Interface edits in a minibinder against a bacterial hydroxylase

The starting design was a helical minibinder of 92 residues, modelled with its second helix lying across a largely hydrophobic surface of 3-demethoxyubiquinol 3-hydroxylase from Laribacter hongkongensis. Nothing was measured at the bench; all structures and effects on binding were computed predictions.

Target sequence: MLDKLIIEFDKGLRTVFAPAQTLRPHPDTGLEEAGLSDLEKRHALGLMRVNHCGEVCAQALYQGQALTARDPATREALKEAAWEETEHLAWTEKRIAELGGRKSLLNPLWYGGSLAMGITAGLLGDRWNLAFLEETEYQVEAHLNEHLATLPEQDAKSRAIVTQMRDDEHRHAETAHALGAAAMPAPVKGLMHLTSQLMKKTSYHI

Starting binder sequence: MTLPELATEMGKVAATAVELKAAGKFSLEVAMAILIKLMINQQLVVQQAAIEILTAGRDDEDAKAEFEELREKSEKVLREMNEILREAREAN

Here is the predicted structure of the unmutated complex.
Amino acid sequence: MLDKLIIEFDKGLRTVFAPAQTLRPHPDTGLEEAGLSDLEKRHALGLMRVNHCGEVCAQALYQGQALTARDPATREALKEAAWEETEHLAWTEKRIAELGGRKSLLNPLWYGGSLAMGITAGLLGDRWNLAFLEETEYQVEAHLNEHLATLPEQDAKSRAIVTQMRDDEHRHAETAHALGAAAMPAPVKGLMHLTSQLMKKTSYHI
Amino acid sequence: MTLPELATEMGKVAATAVELKAAGKFSLEVAMAILIKLMINQQLVVQQAAIEILTAGRDDEDAKAEFEELREKSEKVLREMNEILREAREAN
């Protein structure tokens, strides 16, 4: 019991504070840094901070869901998604540093809340656990598409990272759907959207 | 609401989820109410922190107005969710 609590606390500390690691190459490998104006650089940084904060949230959410998932296929889908979110953290952290910025000051708050939501979703059983996974990934995919629309066209490095993240998130959502995700009620989807909008609005600047 | 107060509230919600699950009272409606309550509490925490940080050195009247409207809606939903959870605790 105590050892399990220590492990979960350590995971949270690592997600929020430690440098993330990746096995896949960074998507921007071999691409040159564009000549971005100060305004363009601040915008790209803001979007990358949003993306990074979103991955902190996703990591915490999937960790919480995995604690209570019952079906092995559901657990494996959650583990794979969580692993790829760790890679996304590494990619966005490196890009944030290259743009001269910092990670969101709000990450610990987002991590804690997302973990609690994941634990609760997992208590509902696998169909609903997968429903939360599916909707989360579709909403993340949607905001990554929005970021591609407003990132400076010449910022090939940021665009490569966001494109790879978007493709990964789409695949995660399709996997959850294929495994039998329940349909998320519209009011809950709406609230998830509002929560993501607040995350985007605050982490862009803070 | 302060960070210690919010941490206490999050803990109470988590305890409620575990308590109701153990008692066989963790219906879909109850679980959704808990998720909604967690999301709204998360929004209120972040909204408060953001307001204080963003207003420290700049004009943010548009952001403040938007957050006030969201806060009012959030408080209404929290009252509804609290009623659902109260009824679940009192049932049988």
């Amino acid at each position: 019991m105590l050892d399990k609590l220590i492990i979960e606390f350590d995971k949270g500390l690592r997600t929020v504070f430690a440098p993330a690691q990746t096995l896949r190459p960074h998507p921007d490998t071999g691409l040159e840094e564009a000549g971005l104006s100060d305004l363009e650089k601040r915008h790209a940084l803001g979007l990358m901070r949003v993306n990074h904060c979103g991955e902190v949230c996703a990591q915490a959410l999937y960790q919480g869901q995995a604690l209570t998932a019952r079906d092995p296929a559901t657990r494996e889908a959650l583990k794979e998604a969580a692993w790829e979110e760790t890679e996304h953290l590494a990619w966005t952290e490196k890009r944030i540093a290259e743009l001269g910025g910092r990670k969101s000051l709000l990450n610990p708050l987002w991590y804690g809340g997302s973990l609690a939501m994941g634990i609760t979703a997992g208590l509902l059983g696998d169909r609903w656990n997968l429903a939360f996974l599916e909707e989360t990934e579709y909403q993340v995919e949607a905001h990554l598409n929005e970021h591609l629309a407003t990132l400076p066209e010449q910022d090939a490095k940021s665009r490569a990272i966001v494109t790879q993240m978007r493709d990964d998130e789409h695949r995660h959502a399709e996997t959850a759907h294929a495994l039998g995700a329940a349909a998320m009620p519209a009011p809950v989807k709406g609230l998830m959207h509002l929560t993501s909008q607040l995350m985007k609005k605050t982490s862009y600047h803070i | 609401m302060t960070l210690p107060e919010l941490a206490t509230e999050m803990g109470k919600v988590a305890a409620t989820a575990v308590e109701l699950k153990a008692a066989g009272k963790f219906s879909l409606e109850v679980a959704m109410a808990i998720l909604i309550k967690l999301m709204i509490n998360q929004q209120l925490v972040v909204q408060q922190a953001a307001i204080e940080i963003l207003t420290a050195g700049r004009d943010d009247e548009d952001a403040k107005a938007e957050f006030e409207e969201l806060r009012e809606k959030s408080e209404k939903v929290l009252r509804e969710m609290n009623e659902i959870l109260r009824e679940a605790r009192e049932a049988n």

The binder's Leu35, Leu38 and Met39 gathered around the target's Met117, while its Gln42 and Val46 lay against the target's Trp110. Each trial edited the best binder so far, called the parent sequence.

Trial 1 put phenylalanine in place of Leu38, which touched the target's Ala116, Met117 and Thr120. The variant showed essentially unchanged predicted binding and was not kept. The ring only grazed Met117 and Thr120, and contacts formed elsewhere may have compensated.

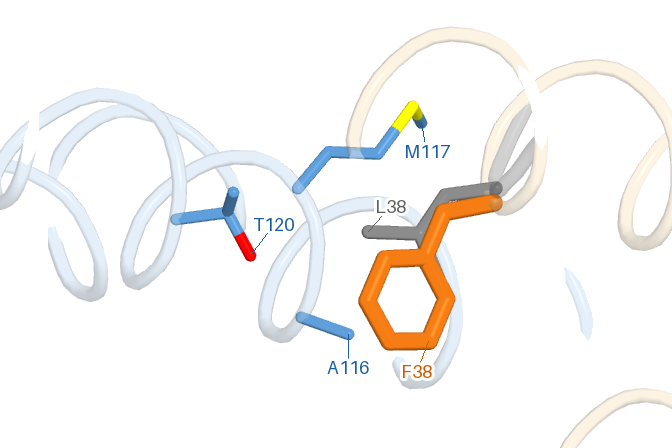
Phenylalanine (orange) in place of Leu38 (gray), with target Ala116, Met117 and Thr120 (blue). Each close-up shows one of several predicted models, with close polar atoms joined by dashes; some don't hold up in repeat predictions, and the text doesn't count them.

Trial 2 put leucine in place of Met32, which rested on the target's Trp128, and phenylalanine in place of Gln42, which hydrogen-bonded to the backbone of the target's Leu109. The predicted effect was reduced engagement, and both edits were dropped. Leu32 made little contact, while Phe42 lay against the target's Leu109, Trp110, Gly113 and Met117. Losing either the Trp128 contact or the hydrogen bond may have mattered.

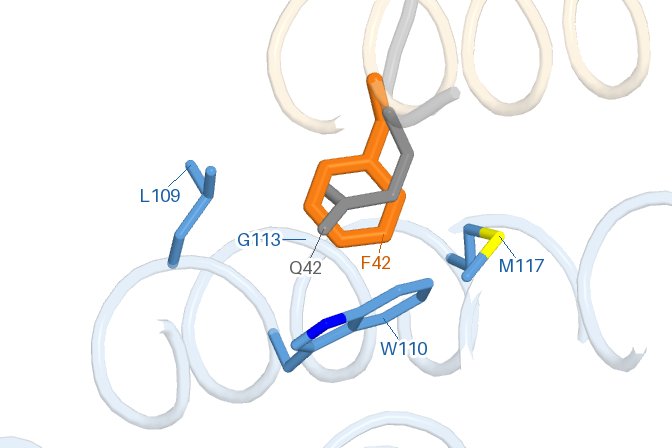
Phenylalanine in place of Gln42, with target Leu109, Trp110, Gly113 and Met117.

Trial 3 put methionine in place of Phe26, a loop residue touching the target's Leu123 and Leu124, and tyrosine in place of Val46, which met the target's Trp110, Leu198 and Thr202. This binder was predicted to engage less tightly than the parent sequence, which was retained. No reliable pose emerged, so contacts could not explain the loss.

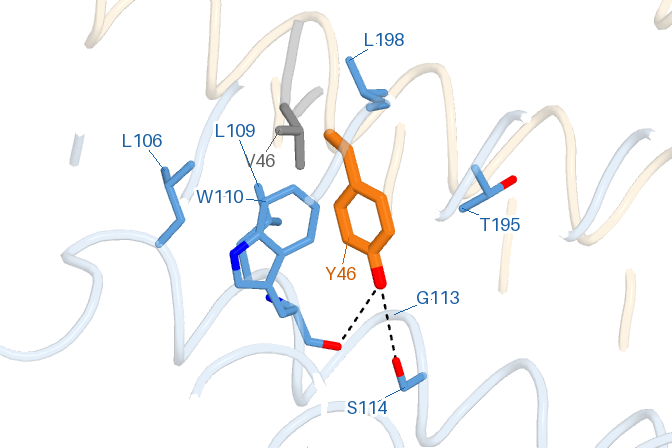
Tyrosine in place of Val46, with target Leu109, Trp110, Thr195 and Leu198.

Trial 4 put tyrosine in place of Leu35, which touched the target's Met117 and Thr120, and leucine in place of Gln43, a second-helix residue hydrogen-bonded to the target's Thr195. The variant showed poorer computed binding and was set aside. Tyr35 reached further, to the target's Ala121 and Phe132, while Leu43 touched the target's Leu194 and Leu198 but left Thr195. A hydroxyl in oily surroundings or the lost Thr195 contact could have been responsible.

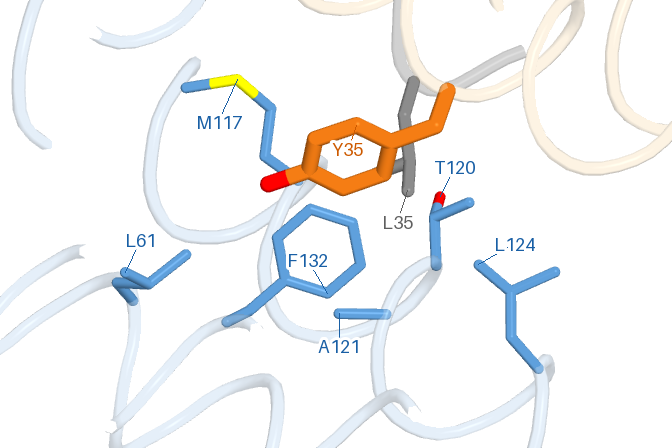
Tyrosine in place of Leu35, with target Met117, Thr120, Ala121 and Phe132.

Trial 5 put tryptophan in place of Phe26 and, on the second helix, threonine in place of Ile34 and aspartate in place of Leu54. Ile34 had rested on the target's Thr120, and Leu54 had brushed its Ile206. Modelled engagement was comparable, and the parent sequence stood. Trp26 still met the target's Leu123 and Thr34 still met Thr120, which perhaps sufficed; Asp54 found no lasting partner.

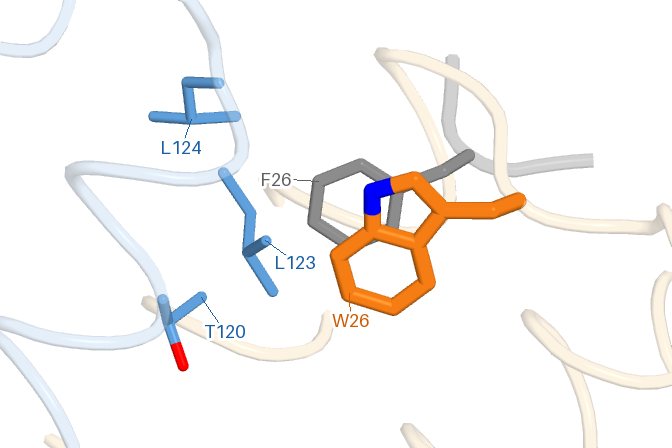
Tryptophan in place of Phe26, with target Thr120, Leu123 and Leu124.

Trial 6 put lysine in place of Leu28, which met the target's Trp128 early in the second helix, and glutamine in place of Leu35, beside the target's Met117. By prediction, this binder probably engaged less tightly, and it was not kept. Gln35 hydrogen-bonded to the target's Thr120 and to the backbone at Met117 and Ala121, while Lys28 left Trp128. The new bonds may not have repaid the cost of taking polar groups out of water.

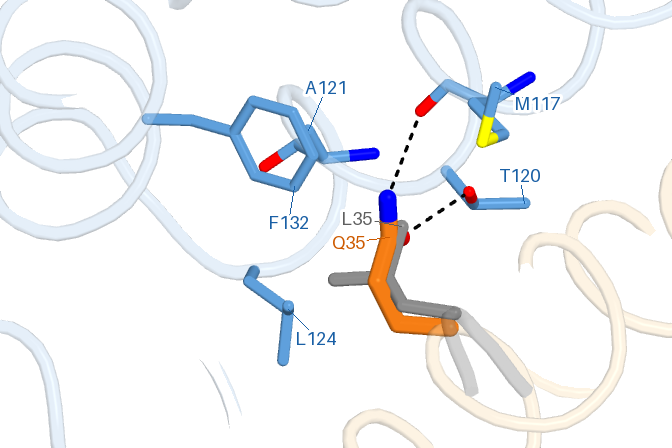
Glutamine in place of Leu35, with target Met117, Thr120, Ala121 and Phe132.

Trial 7 put methionine in place of Gln43, tyrosine in place of Val46 and phenylalanine in place of Gln47, all near the target's Leu198, which Gln47 only skimmed. The variant showed far poorer predicted binding and was dropped. It could not be placed reliably on the target. Suspicion fell on Tyr46, shared with trial 3, although no edit was isolated.

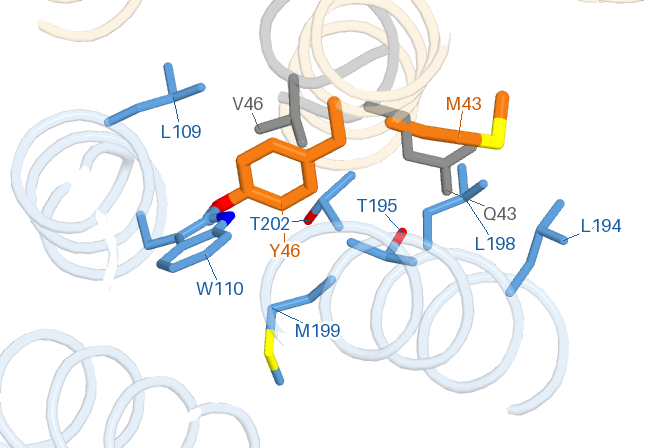
Tyrosine in place of Val46 and methionine in place of Gln43, with target Trp110, Leu194, Thr195 and Leu198.

Trial 8 put histidine alone in place of Phe26, beside the target's Leu123 and Leu124. The computed effect was reduced engagement, so phenylalanine stayed. His26 held no stable contact, and the binder's Leu28 and Met32 both left the target's Trp128. The smaller, more polar ring probably suited the two leucines poorly.

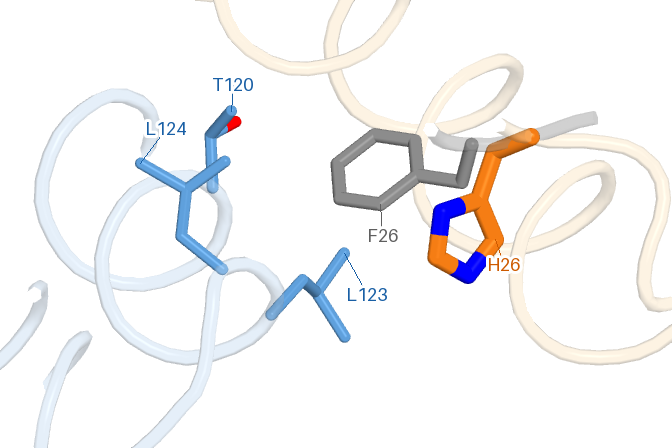
Histidine in place of Phe26, with target Thr120, Leu123 and Leu124.

Trial 9 put isoleucine in place of Ala17, which grazed the target's Leu123 from the first helix, and phenylalanine in place of Val46, beside the target's Trp110 and Leu198. This binder was expected to engage less tightly and was discarded. Its pose was uncertain, as with every aromatic residue tried at position 46, suggesting too little room there for a ring.

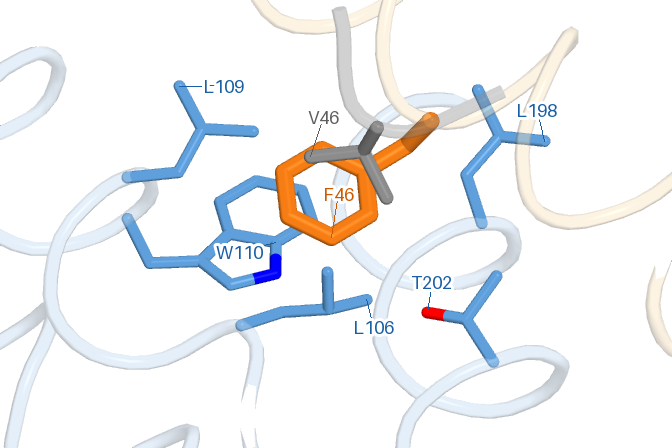
Phenylalanine in place of Val46, with target Leu109, Trp110, Leu198 and Thr202.

Trial 10 put isoleucine in place of Gln42, arginine in place of Leu54 and glutamine in place of Glu66. Gln42 had bonded to the target's Leu109 backbone, Leu54 had brushed its Ile206, and Glu66, on the third helix, had formed a salt bridge with its Lys201. The variant showed far better predicted binding and became the parent sequence. Ile42 lay against the target's Trp110, Gly113 and Met117, while neither Arg54 nor Gln66 kept a target partner. The binder's Ala14 gained contact with the target's Ala116 and Ile119, and Val18 with its Leu123. The first helix may have settled closer, but the contacts did not reveal which edit mattered.

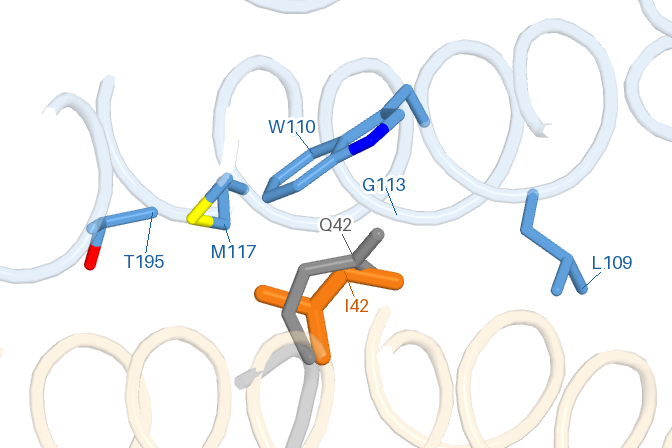
Isoleucine in place of Gln42, with target Leu109, Trp110, Gly113 and Met117.

Trial 11 put glutamine back in place of Ile42, against the target's Trp110, Gly113 and Met117. Predicted engagement improved slightly, and the edit was carried forward. The hydrogen bond to the target's Leu109 backbone returned, plausibly giving the amide its edge. The preceding large gain therefore seemed to belong to Arg54, Gln66 or both.

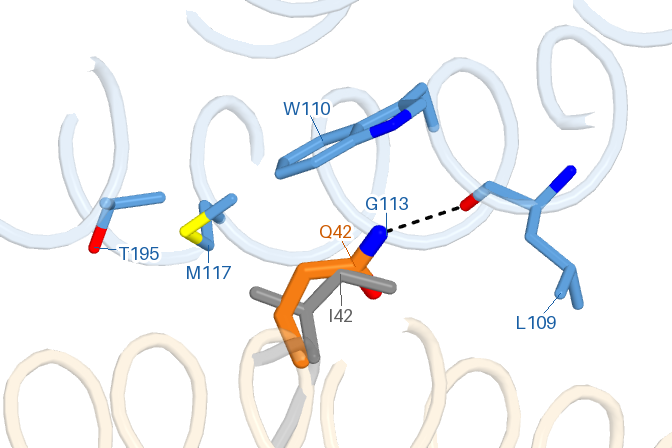
Glutamine in place of Ile42, with target Leu109, Trp110, Gly113 and Met117.

Trial 12 put valine in place of Leu3, a first-helix residue without a regular target partner, and methionine in place of Gln43, which bonded to the target's Thr195 and touched its Leu198. This binder was predicted to engage more tightly and became the parent sequence. Val3 met the target's Leu109, and Met43 spanned its Leu194, Thr195 and Leu198. Flexible methionine kept the Thr195 contact that leucine had lost, although either edit could have brought the gain. Its poor showing in trial 7 probably reflected the accompanying aromatics.

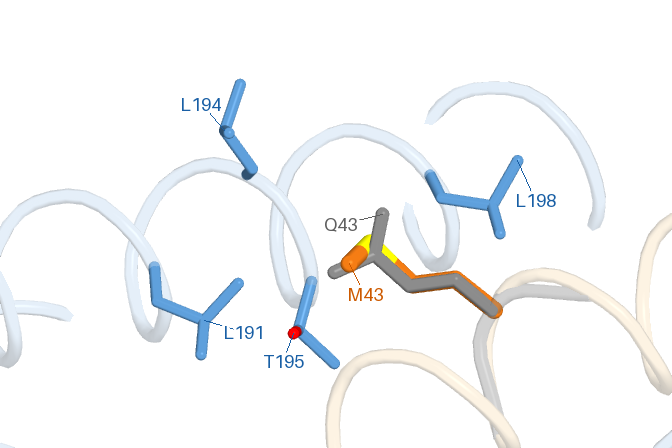
Methionine in place of Gln43, with target Leu191, Leu194, Thr195 and Leu198.

Trial 13 put serine in place of Ile36, which rested on the target's Leu191 from the second helix. The variant showed about the same computed binding and was not adopted. Ser36 only skimmed the target's Val188 and Leu191, while the binder's Met32 regained the target's Trp128, perhaps offsetting the loss.

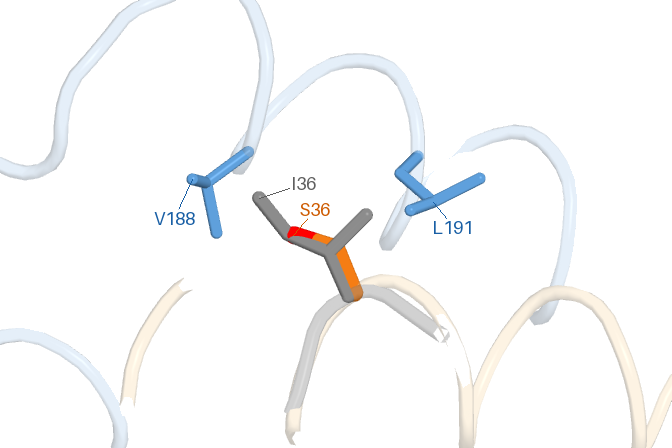
Serine in place of Ile36, with target Val188 and Leu191.

Trial 14 again put serine in place of Ile36, now with glycine in place of Ala31, which touched the target's Leu124 from the same helix. Modelled engagement improved slightly, and both edits were kept. Both new residues touched the target only lightly, and the binder's Met32 again met the target's Trp128. Since serine alone had been neutral, glycine or the pairing probably made the difference, for reasons the contacts left unclear.

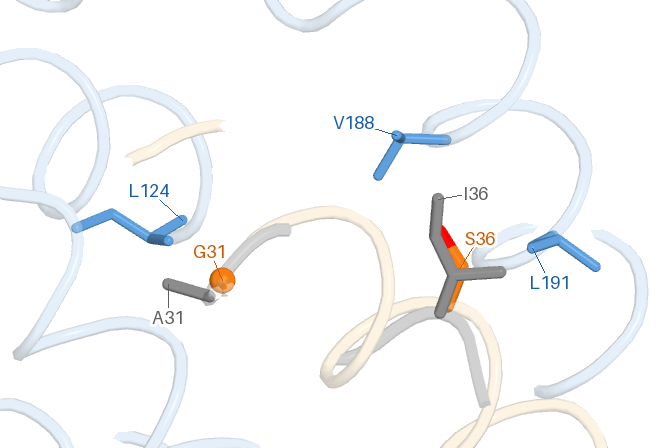
Glycine in place of Ala31 and serine in place of Ile36, with target Leu124, Val188 and Leu191.

This variant was the best overall, with a confidently modelled interface and far better predicted binding than the start. It carried Val3, Gly31, Ser36, Met43, Arg54 and Gln66.

Final binder sequence: MTVPELATEMGKVAATAVELKAAGKFSLEVGMAILSKLMINQMLVVQQAAIEIRTAGRDDEDAKAQFEELREKSEKVLREMNEILREAREAN

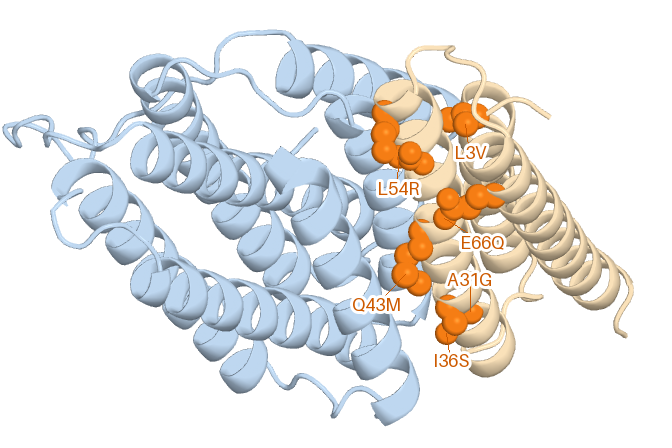
The final complex, with the target pale blue, the binder pale orange and side chains differing from the start as orange spheres.

The predictions favored a mostly nonpolar second helix: Leu35, Leu38 and Met39 around the target's Met117, Leu28 and Met32 on its Trp128, flexible Met43 across its Leu194, Thr195 and Leu198, and compact Val46 beside its Trp110. They preferred a nonpolar aromatic at binder position 26 and, narrowly over isoleucine, a hydrogen-bonding glutamine at 42. The binder's Val3, Ala14 and Val18 widened the interface, and small residues sufficed at 31 and 36. Arg54 and Gln66 were favored as a pair, even at the cost of a salt bridge. The predictions argued against histidine at 26 and, from combined edits only, against rings at 42 or 46 and polar groups at 28 or 35.